Side-chain replacements in a minibinder against a Rhodospirillales diguanylate cyclase

The target is a diguanylate cyclase from Rhodospirillales, possibly a single domain of the full protein. Its site is mostly helical, with exposed aliphatic side chains among many arginines and several acidic residues.

Target sequence: MRSTVVQYNEIRRPARLRRRIADNAWRLDKAGRKLVEDLLEATAEAERRIAEQRARIRYLEDLSITDELTGLLNRRGFHVELDRALARAQRQGETGVLLLCDLNNFKPINDTFGHPAGDAVLCAVAGLLCRRTRRSDYVARLGGDEFAVLMTDTAPTRAGSRAARLQAQLNQLRIEWEDARIPVSAGFGLEAYDGRSRPDSLMIAADQALYRGKQPRLVEGR

Starting minibinder, 85 residues: SKKEDKKSLLKLAGELIDDLQELFEEILEEFEEIIEKIDNPEEREKMEEYIMKLEKKYDKLISKLKKRYRKYRKEFDDEDDDDDD

Co-folded model of the target and the binder:
């Protein structure tokens, strides 16, 4: 029971200490009772302010883990969820896949249609990724035109099929912008994880896979 | 004894002040960690100013409480010496 443990911690030392002091303040002289009264009042006010500040901190934490344009996780928020998923993999043998994605044609879109069009494209991509992933999956915009999907608790072969489908769907995406239809082209890099995977190595491997998929092929050898 | 009860109570009051100081330090540390994650420079600076003001308020409150506690504790100890005589 997580809530039971939290309640126990919340009634810890300051609240119990205040009650003990209040119950026994009558034992002091007038000057001592005044000191205790002022201390108890200051303490109660400080505890109310602390609760208010902790709520504000949680709000600021939410702002620090999301991308304001798309509403997806940002890079920091994605790494938090990646660490949690790898911990589950280590503890319970969960497997999954990290998918990195970038838009092949994003700069030309901005150059041709302006930055508001580029923003519309990013939002459309974010929407598609969210609609085509599970609630247990995590979707992020890492910066610029780069996206990430963490497919948790999924066998590598099944995740590969889902990734191929996502790529096909992204490459079919067309954004209506004024009198034009803007096509989307995306590249993908995929790396499976298990209980031995580490966050930094996994990100590097997925990024290398993304980069290799985008390199021109050598003419000889094919 | 009544004397030991009063001493024990004053010790608890001192511990409460220390506990509050530790909690204030935790909150400020958490705030500073989160501020480093804010991308907007203008909002980041605004929050840094807020944290600095909050820190000054916490320090002032703790300093005041500790000063009054030490003064009262000293007066209490001096009365104990006179009573023993």
């Amino acid at each position: 029971m997580r809530s039971t443990v939290v309640q126990y911690n919340e009634i810890r030392r300051p609240a119990r200490l205040r009650r003990r002091i209040a119950d026994n303040a009558w034992r002091l002289d007038k000057a001592g009772r005044k000191l205790v009264e002022d201390l108890l009042e200051a303490t109660a006010e400080a505890e109310r302010r602390i609760a208010e500040q902790r709520a504000r901190i949680r709000y600021l934490e939410d702002l620090s883990i999301t991308d304001e344009l798309t509403g997806l996780l940002n890079r920091r928020g994605f790494h938090v969820e990646l660490d949690r998923a790898l911990a589950r993999a280590q503890r319970q043998g969960e497997t999954g896949v990290l998918l990195l994605c970038d838009l092949n044609n994003f700069k030309p879109i901005n150059d041709t249609f302006g930055h508001p069009a580029g923003d519309a494209v990013l939002c459309a991509v974010a929407g598609l990724l969210c609609r085509r992933t599970r609630r247990s999956d995590y979707v992020a915009r890492l910066g610029g035109d780069e996206f990430a999907v963490l497919m948790t608790d999924t066998a590598p072969t099944r995740a590969g099929s889902r990734a191929a489908r996502l790529q096909a769907q992204l490459n079919q995406l067309r954004i209506e912008w004024e009198d034009a239809r803007i096509p989307v082209s995306a590249g993908f890099g995929l790396e499976a994880y298990d209980g031995r995977s580490r966050p930094d190595s996994l990100m590097i491997a997925a990024d290398q896979a993304l980069y290799r998929g985008k390199q021109p092929r050598l003419v000889e050898g094919r | 004894s009544k004397k030991e009860d009063k001493k024990s109570l004053l010790k608890l009051a001192g511990e409460l002040i220390d506990d509050l100081q530790e909690l204030f330090e935790e909150i400020l540390e958490e705030f500073e960690e989160i501020i480093e994650k804010i991308d907007n420079p203008e909002e980041r600076e605004k929050m840094e100013e807020y944290i600095m003001k909050l820190e000054k308020k916490y320090d002032k409150l703790i300093s005041k409480l500790k000063k009054r506690y030490r003064k009262y504790r000293k007066e209490f100890d001096d009365e104990d010496d006179d009573d023993d005589d």

All structures and changes in binding are computed, and none has been checked by experiment. The binder meets the site with two helices. Each trial makes replacements in the best binder so far, called the template, and is compared with it.

In trial 1, E36L+L61R+Y72F gives a large predicted loss. The complex cannot be modelled reliably, so explanations are tentative. Phe72 lacks the hydroxyl with which binder Tyr72 hydrogen-bonds to target Asp29, and Arg61 may bring a bulky charge too near target Ala42 and Ala46.

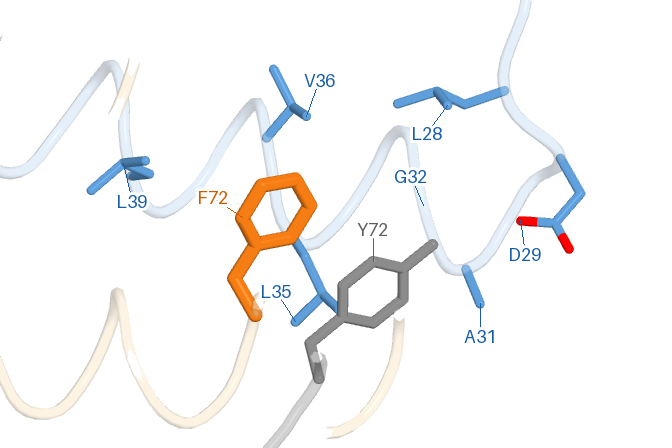
Y72F near target Asp29, Ala31, Gly32 and Leu35, with the old side chain gray, the new one orange and target residues blue. Throughout, dashed lines are the polar contacts of just the one model drawn; the description keeps to bonds found in a majority of the models.

Trial 2, K6I+E43K+L65Q, performs about like the template in silico and is not retained. Binder Ile6 keeps the contact with target Leu28 but not Arg27. Gln65 lies against target Leu39 and Ala42 as leucine did, suggesting that this position accepts a neutral polar side chain.

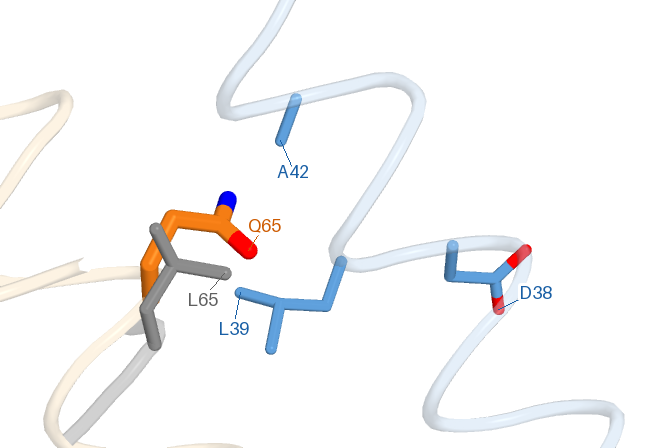
L65Q beside target Asp38, Leu39 and Ala42.

I27T+L54Y+E79D underperforms in silico in trial 3, and its placement is uncertain. In the template, Ile27 sits among target Ile50, Gln53, Arg54 and Ile57. A smaller, polar threonine may fill this space poorly, although Tyr54 could also crowd target Gln53.

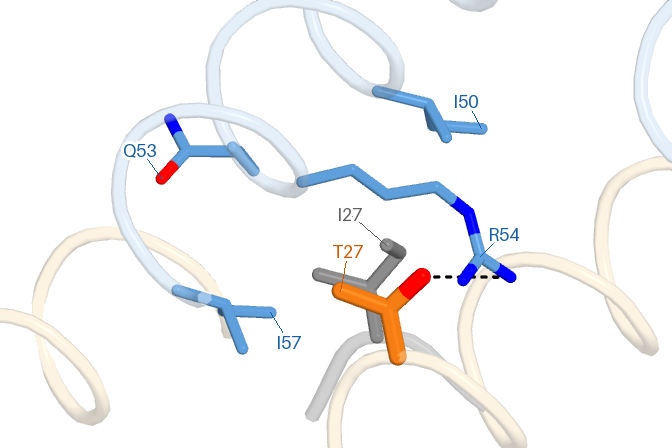
I27T among target Ile50, Gln53, Arg54 and Ile57.

For trial 4, K6E+D19W+I34Y+Y72S, a loss is predicted. No dependable structure emerges, but the replacements remove the groups behind binder Asp19's salt bridge to target Arg13 and binder Tyr72's hydrogen bond to target Asp29. Either could contribute.

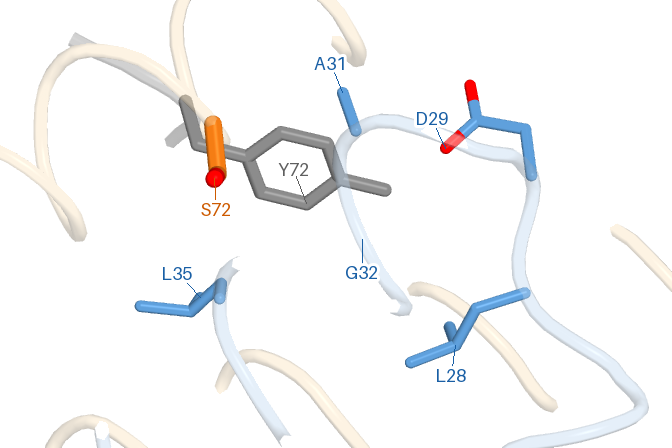
Y72S near target Asp29, Ala31, Gly32 and Leu35.

Trial 5, E43K+L65F, leaves predicted binding essentially unchanged, and the template stays. Binder Phe65 reaches target Asp38 as well as Leu39 and Ala42, while Lys43 has no lasting partner. Elsewhere, binder Asp19 loses its salt bridge to target Arg13, perhaps offsetting the added packing.

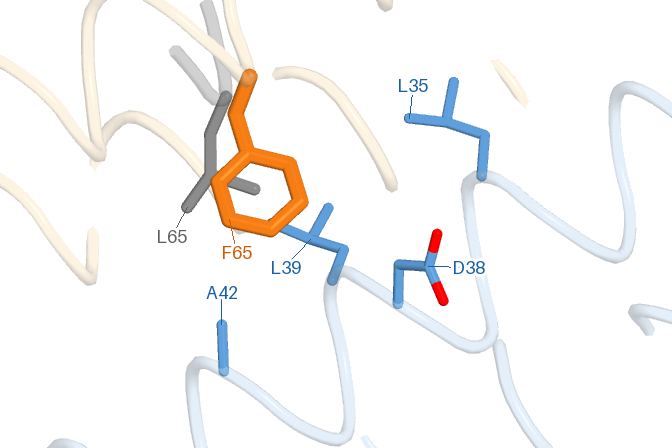
L65F beside target Leu35, Asp38, Leu39 and Ala42.

In trial 6, L16P+E30G+L54F underperforms in silico, with no trustworthy bound arrangement. Template Leu16, in the first helix, nestles among target Pro14, Leu17, Arg18, Ile21, Leu39 and Thr43. Proline probably reduces that packing and distorts the helix, while Gly30 cannot keep the salt bridge to target Arg54.

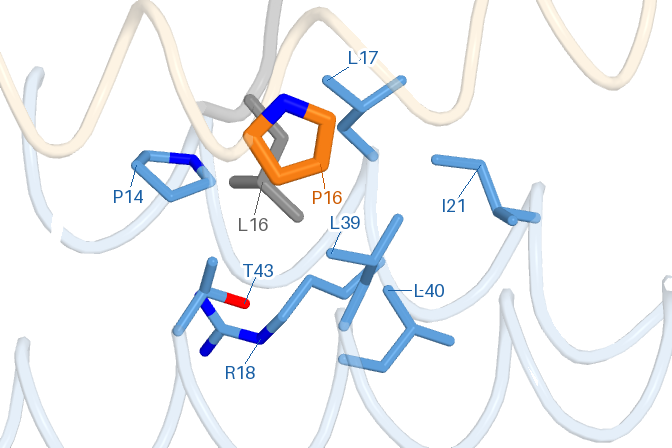
L16P among target Pro14, Leu17, Ile21, Leu39 and Thr43.

L9I+L16K+Y50F+L61F brings a large predicted loss in trial 7. The binder's position is unresolved, but Lys16 would put a charge into the largely nonpolar pocket that leucine occupies. Phe50 also gives up the hydroxyl bonded to target Gln53, so the loss cannot be assigned to one replacement.

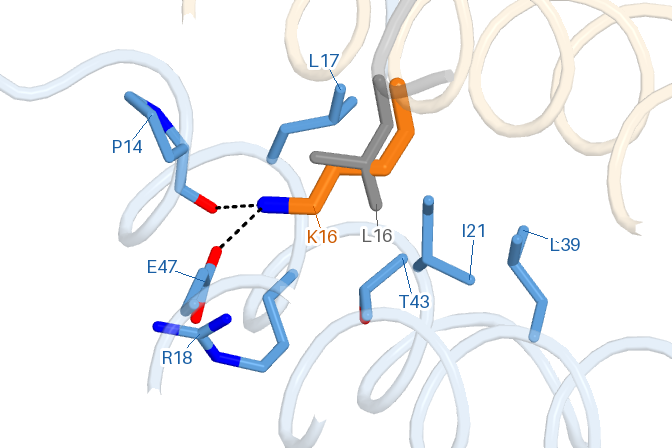
L16K among target Leu17, Arg18, Ile21, Leu39 and Thr43.

Trial 8, L23V+F24W+L65W, underperforms in silico and yields no reliable complex. Template Leu23 and Phe24 both cover target Ile50, and Leu65 meets target Leu39 and Ala42. Valine may be too short for its place, and either tryptophan too large.

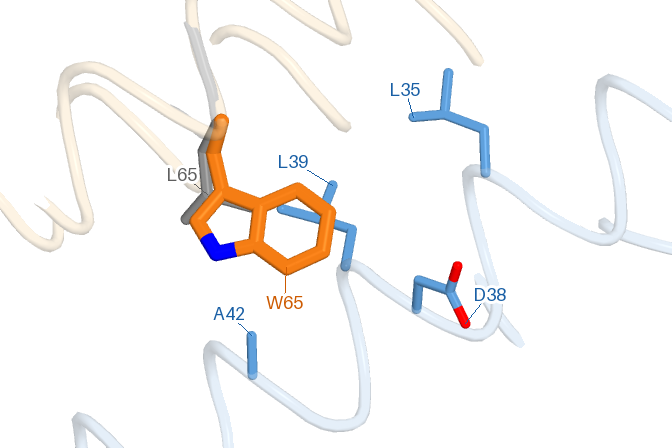
L65W beside target Leu35, Asp38, Leu39 and Ala42.

In trial 9, D19E+R68K gives a predicted gain and becomes the template. The longer Glu19 pairs with target Arg12 instead of Arg13 and touches Pro14. Binder Lys68 keeps the salt bridge to target Asp38, with less packing. Both charges are conserved, so the benefit plausibly comes from side-chain reach or shape.

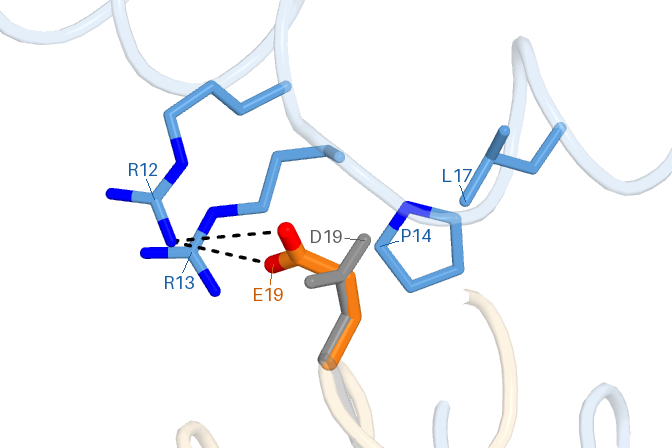
D19E near target Arg12, Arg13 and Pro14.

K6H+L12A, in trial 10, produces a predicted loss. Binder Ala12 still meets target Ile21 but no longer Arg20, and His6 meets target Leu28 but no longer Arg27. Thinner packing at the start of the first helix is a likely cause, and binder Glu30 also loses its salt bridge to target Arg54.

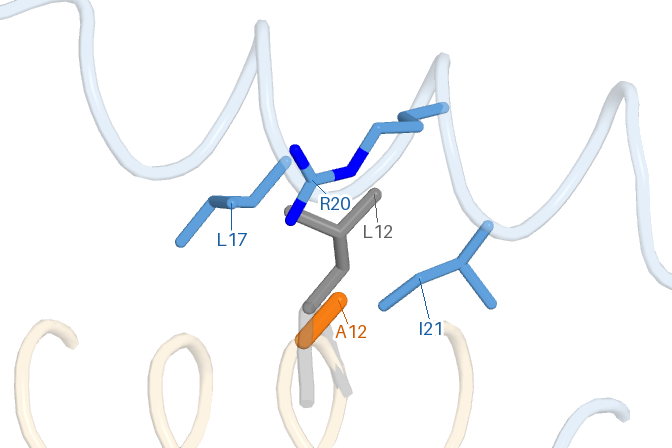
L12A facing target Leu17, Arg20 and Ile21.

Trial 11, I17V+Y50S, underperforms in silico. Binder Val17 only grazes target Leu39, on which isoleucine rested. Ser50 retains a hydrogen bond to target Arg56 but loses the ring's packing there and the bond to target Gln53. One or both side chains seem too short.

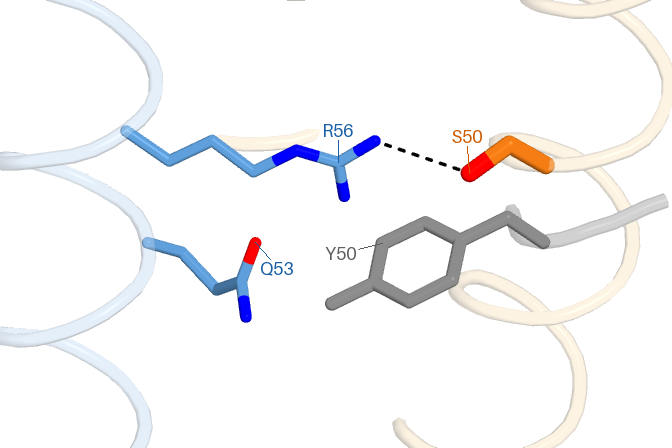
Y50S beside target Gln53 and Arg56.

With E19D+I34V+K68G, trial 12 shows a predicted loss. Binder Asp19 and Gly68 give up the salt bridges to target Arg12 and Asp38, respectively, and Val34 no longer reaches target Ile57. This fits a preference for glutamate at binder position 19 without isolating it.

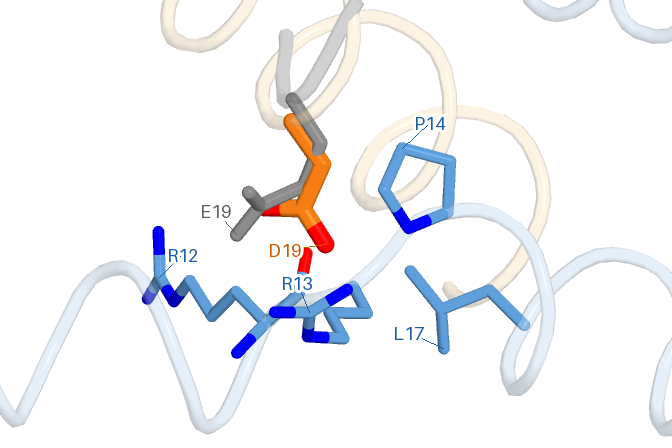
E19D near target Arg12, Arg13, Pro14 and Leu17.

In trial 13, L23E+F24Q+R44K underperforms in silico. Binder Gln24 loses the phenyl ring's contacts with target Ala46 and Ile50, while Glu23 sets a charged side chain against nonpolar target Pro14 and Ile50. Binder position 44 has no stable contact either way, so reduced hydrophobic cover is the likelier explanation.

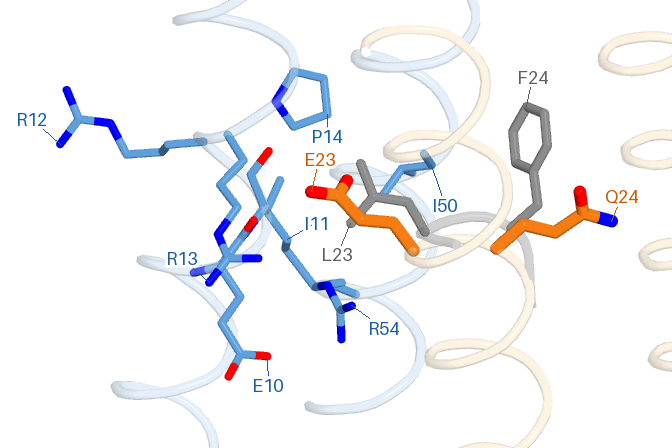
L23E+F24Q near target Pro14, Ile50 and Arg54.

Trial 14, E26D+E30Y, results in a predicted loss. Binder Tyr30 finds target Gln7, Tyr8 and Ile11 and hydrogen-bonds to Glu61. However, the salt bridges from binder Glu26 to target Arg13 and Arg54, and from binder Glu30 to Arg54, disappear. The new contacts apparently do not compensate.

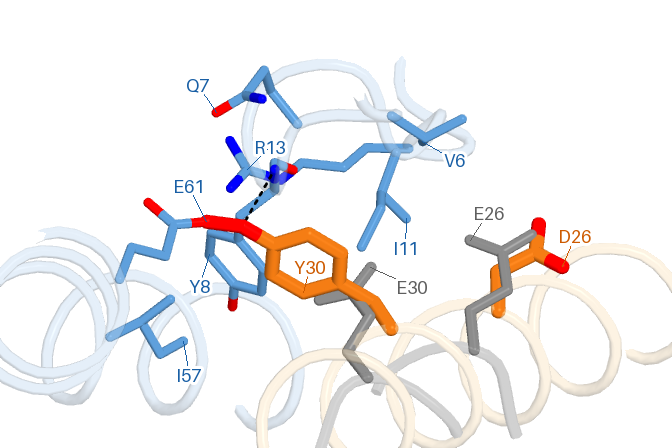
E26D+E30Y near target Gln7, Tyr8, Ile11, Arg13 and Glu61.

E26F+L65K underperforms by a wide margin in silico in trial 15. With no credible model of the complex, only the template offers clues. Phe26 cannot form salt bridges with target Arg13 and Arg54, and Lys65 brings charge to target Leu39 and Ala42, where neutral replacements were tolerated.

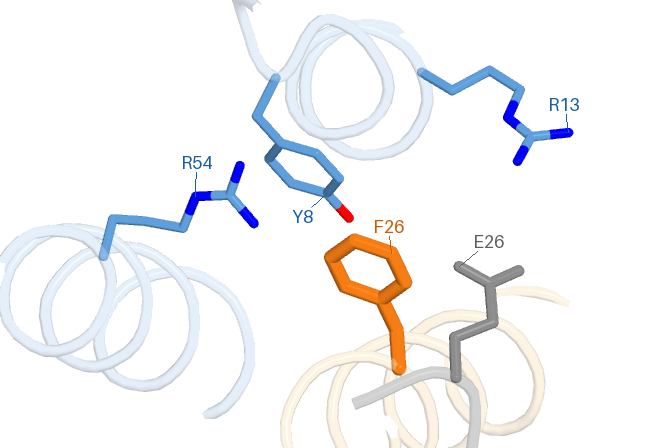
E26F near target Tyr8, Arg13 and Arg54.

For trial 16, L12M+K37E+L61I+L65F, the prediction is a loss. Binder Met12 adds target Leu17 to its contacts, Glu37 forms a salt bridge with target Arg76, and Phe65 adds target Asp38. Ile61 loses only marginal contact with target Ala42 and Ala46. These contacts do not explain the result.

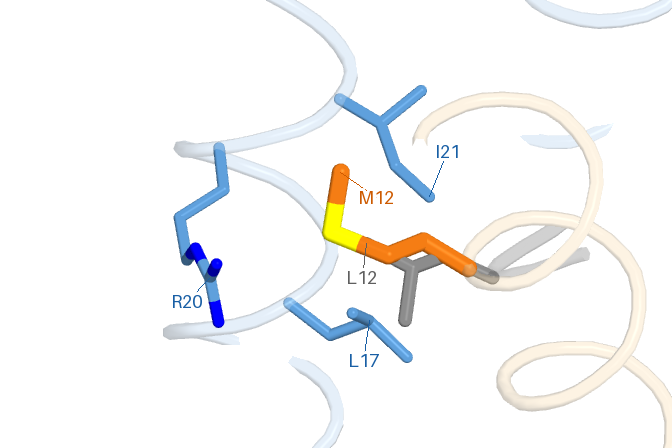
L12M facing target Leu17, Arg20 and Ile21.

In trial 17, K11D+F31Y+K57E outperforms the template in silico and is carried forward. Binder Glu57, in the second helix, turns a like-charge approach to target Arg49 into a salt bridge. Tyr31 preserves the ring's packing on target Gln53 and Ile57 and adds a hydrogen bond to Gln53. Asp11 has no persistent partner, though nearby binder Glu15 gains a salt bridge to target Arg13. Better polar matching probably helps, but the individual contributions are unknown.

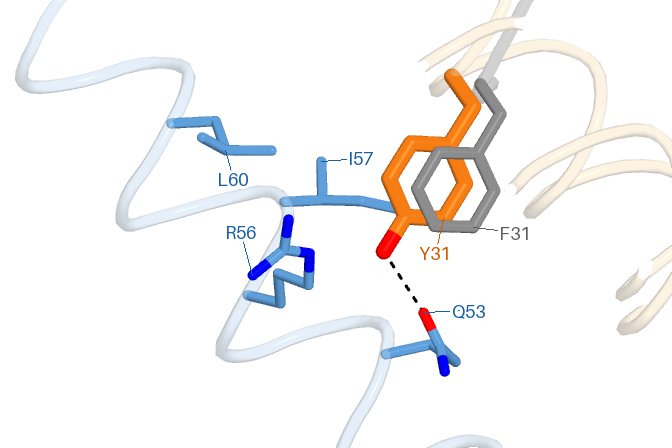
F31Y among target Gln53, Arg56, Ile57 and Leu60.

Trial 18, L61Q+L65M+Y72L+R73Y, gives a predicted gain and is retained. Binder Leu72 trades tyrosine's hydrogen bond to target Asp29 for aliphatic packing on Leu35 and Val36. Met65 leaves target Leu39 to span Ala42, Thr43 and Ala46. Gln61 only skims the surface, and Tyr73 makes no stable contact. Binder Tyr31 also gains a hydrogen bond to target Arg56. A better fit of the second helix may outweigh the contacts that binder Leu16 and Ile17 lose with target Leu39.

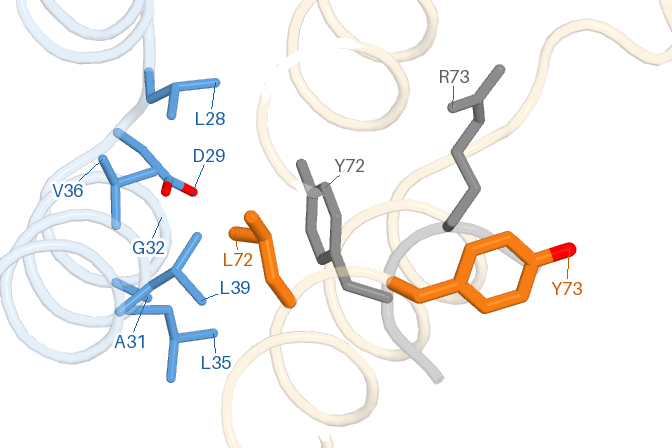
Y72L+R73Y with target Asp29, Gly32, Leu35 and Val36.

The best design is that of trial 18, which far outperforms the starting binder in silico and has a confidently predicted interface. It carries K11D+D19E+F31Y+K57E+L61Q+L65M+R68K+Y72L+R73Y.

Final sequence: SKKEDKKSLLDLAGELIDELQELFEEILEEYEEIIEKIDNPEEREKMEEYIMKLEKEYDKQISKMKKKYRKLYKEFDDEDDDDDD

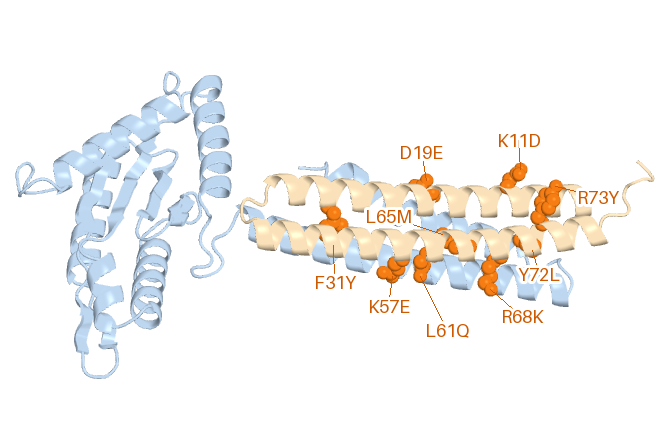
The final complex, with the target pale blue, the binder pale orange and side chains that differ from the start as orange spheres.

Because replacements always came in groups, preferences at single positions are inferences. The predictions favor a continuous hydrophobic face on the binder's first helix: Leu9, Leu12 and Leu16 around target Ile21, then Leu20, Leu23, Phe24 and Ile27 around target Ile50, and Ile34 against target Ile57. Tyrosines at binder positions 31 and 50 combine packing with hydrogen bonds at target Gln53 and Arg56. On the second helix, Met65 suits target Ala42 and Ala46, and Leu72 suits target Leu35 and Val36.

Around this core, the predictions favor binder glutamates at 15 and 19 near target Arg13 and at 57 opposite target Arg49, with lysine at 68 near target Asp38. They also favor keeping binder Glu26 and Glu30, although their salt bridges are absent from the final model. They disfavor shortened or polar side chains on the first helix's hydrophobic face, proline at binder position 16, charge at 16, 23 or 65, and aromatic rings in place of the acids that face the target's arginines.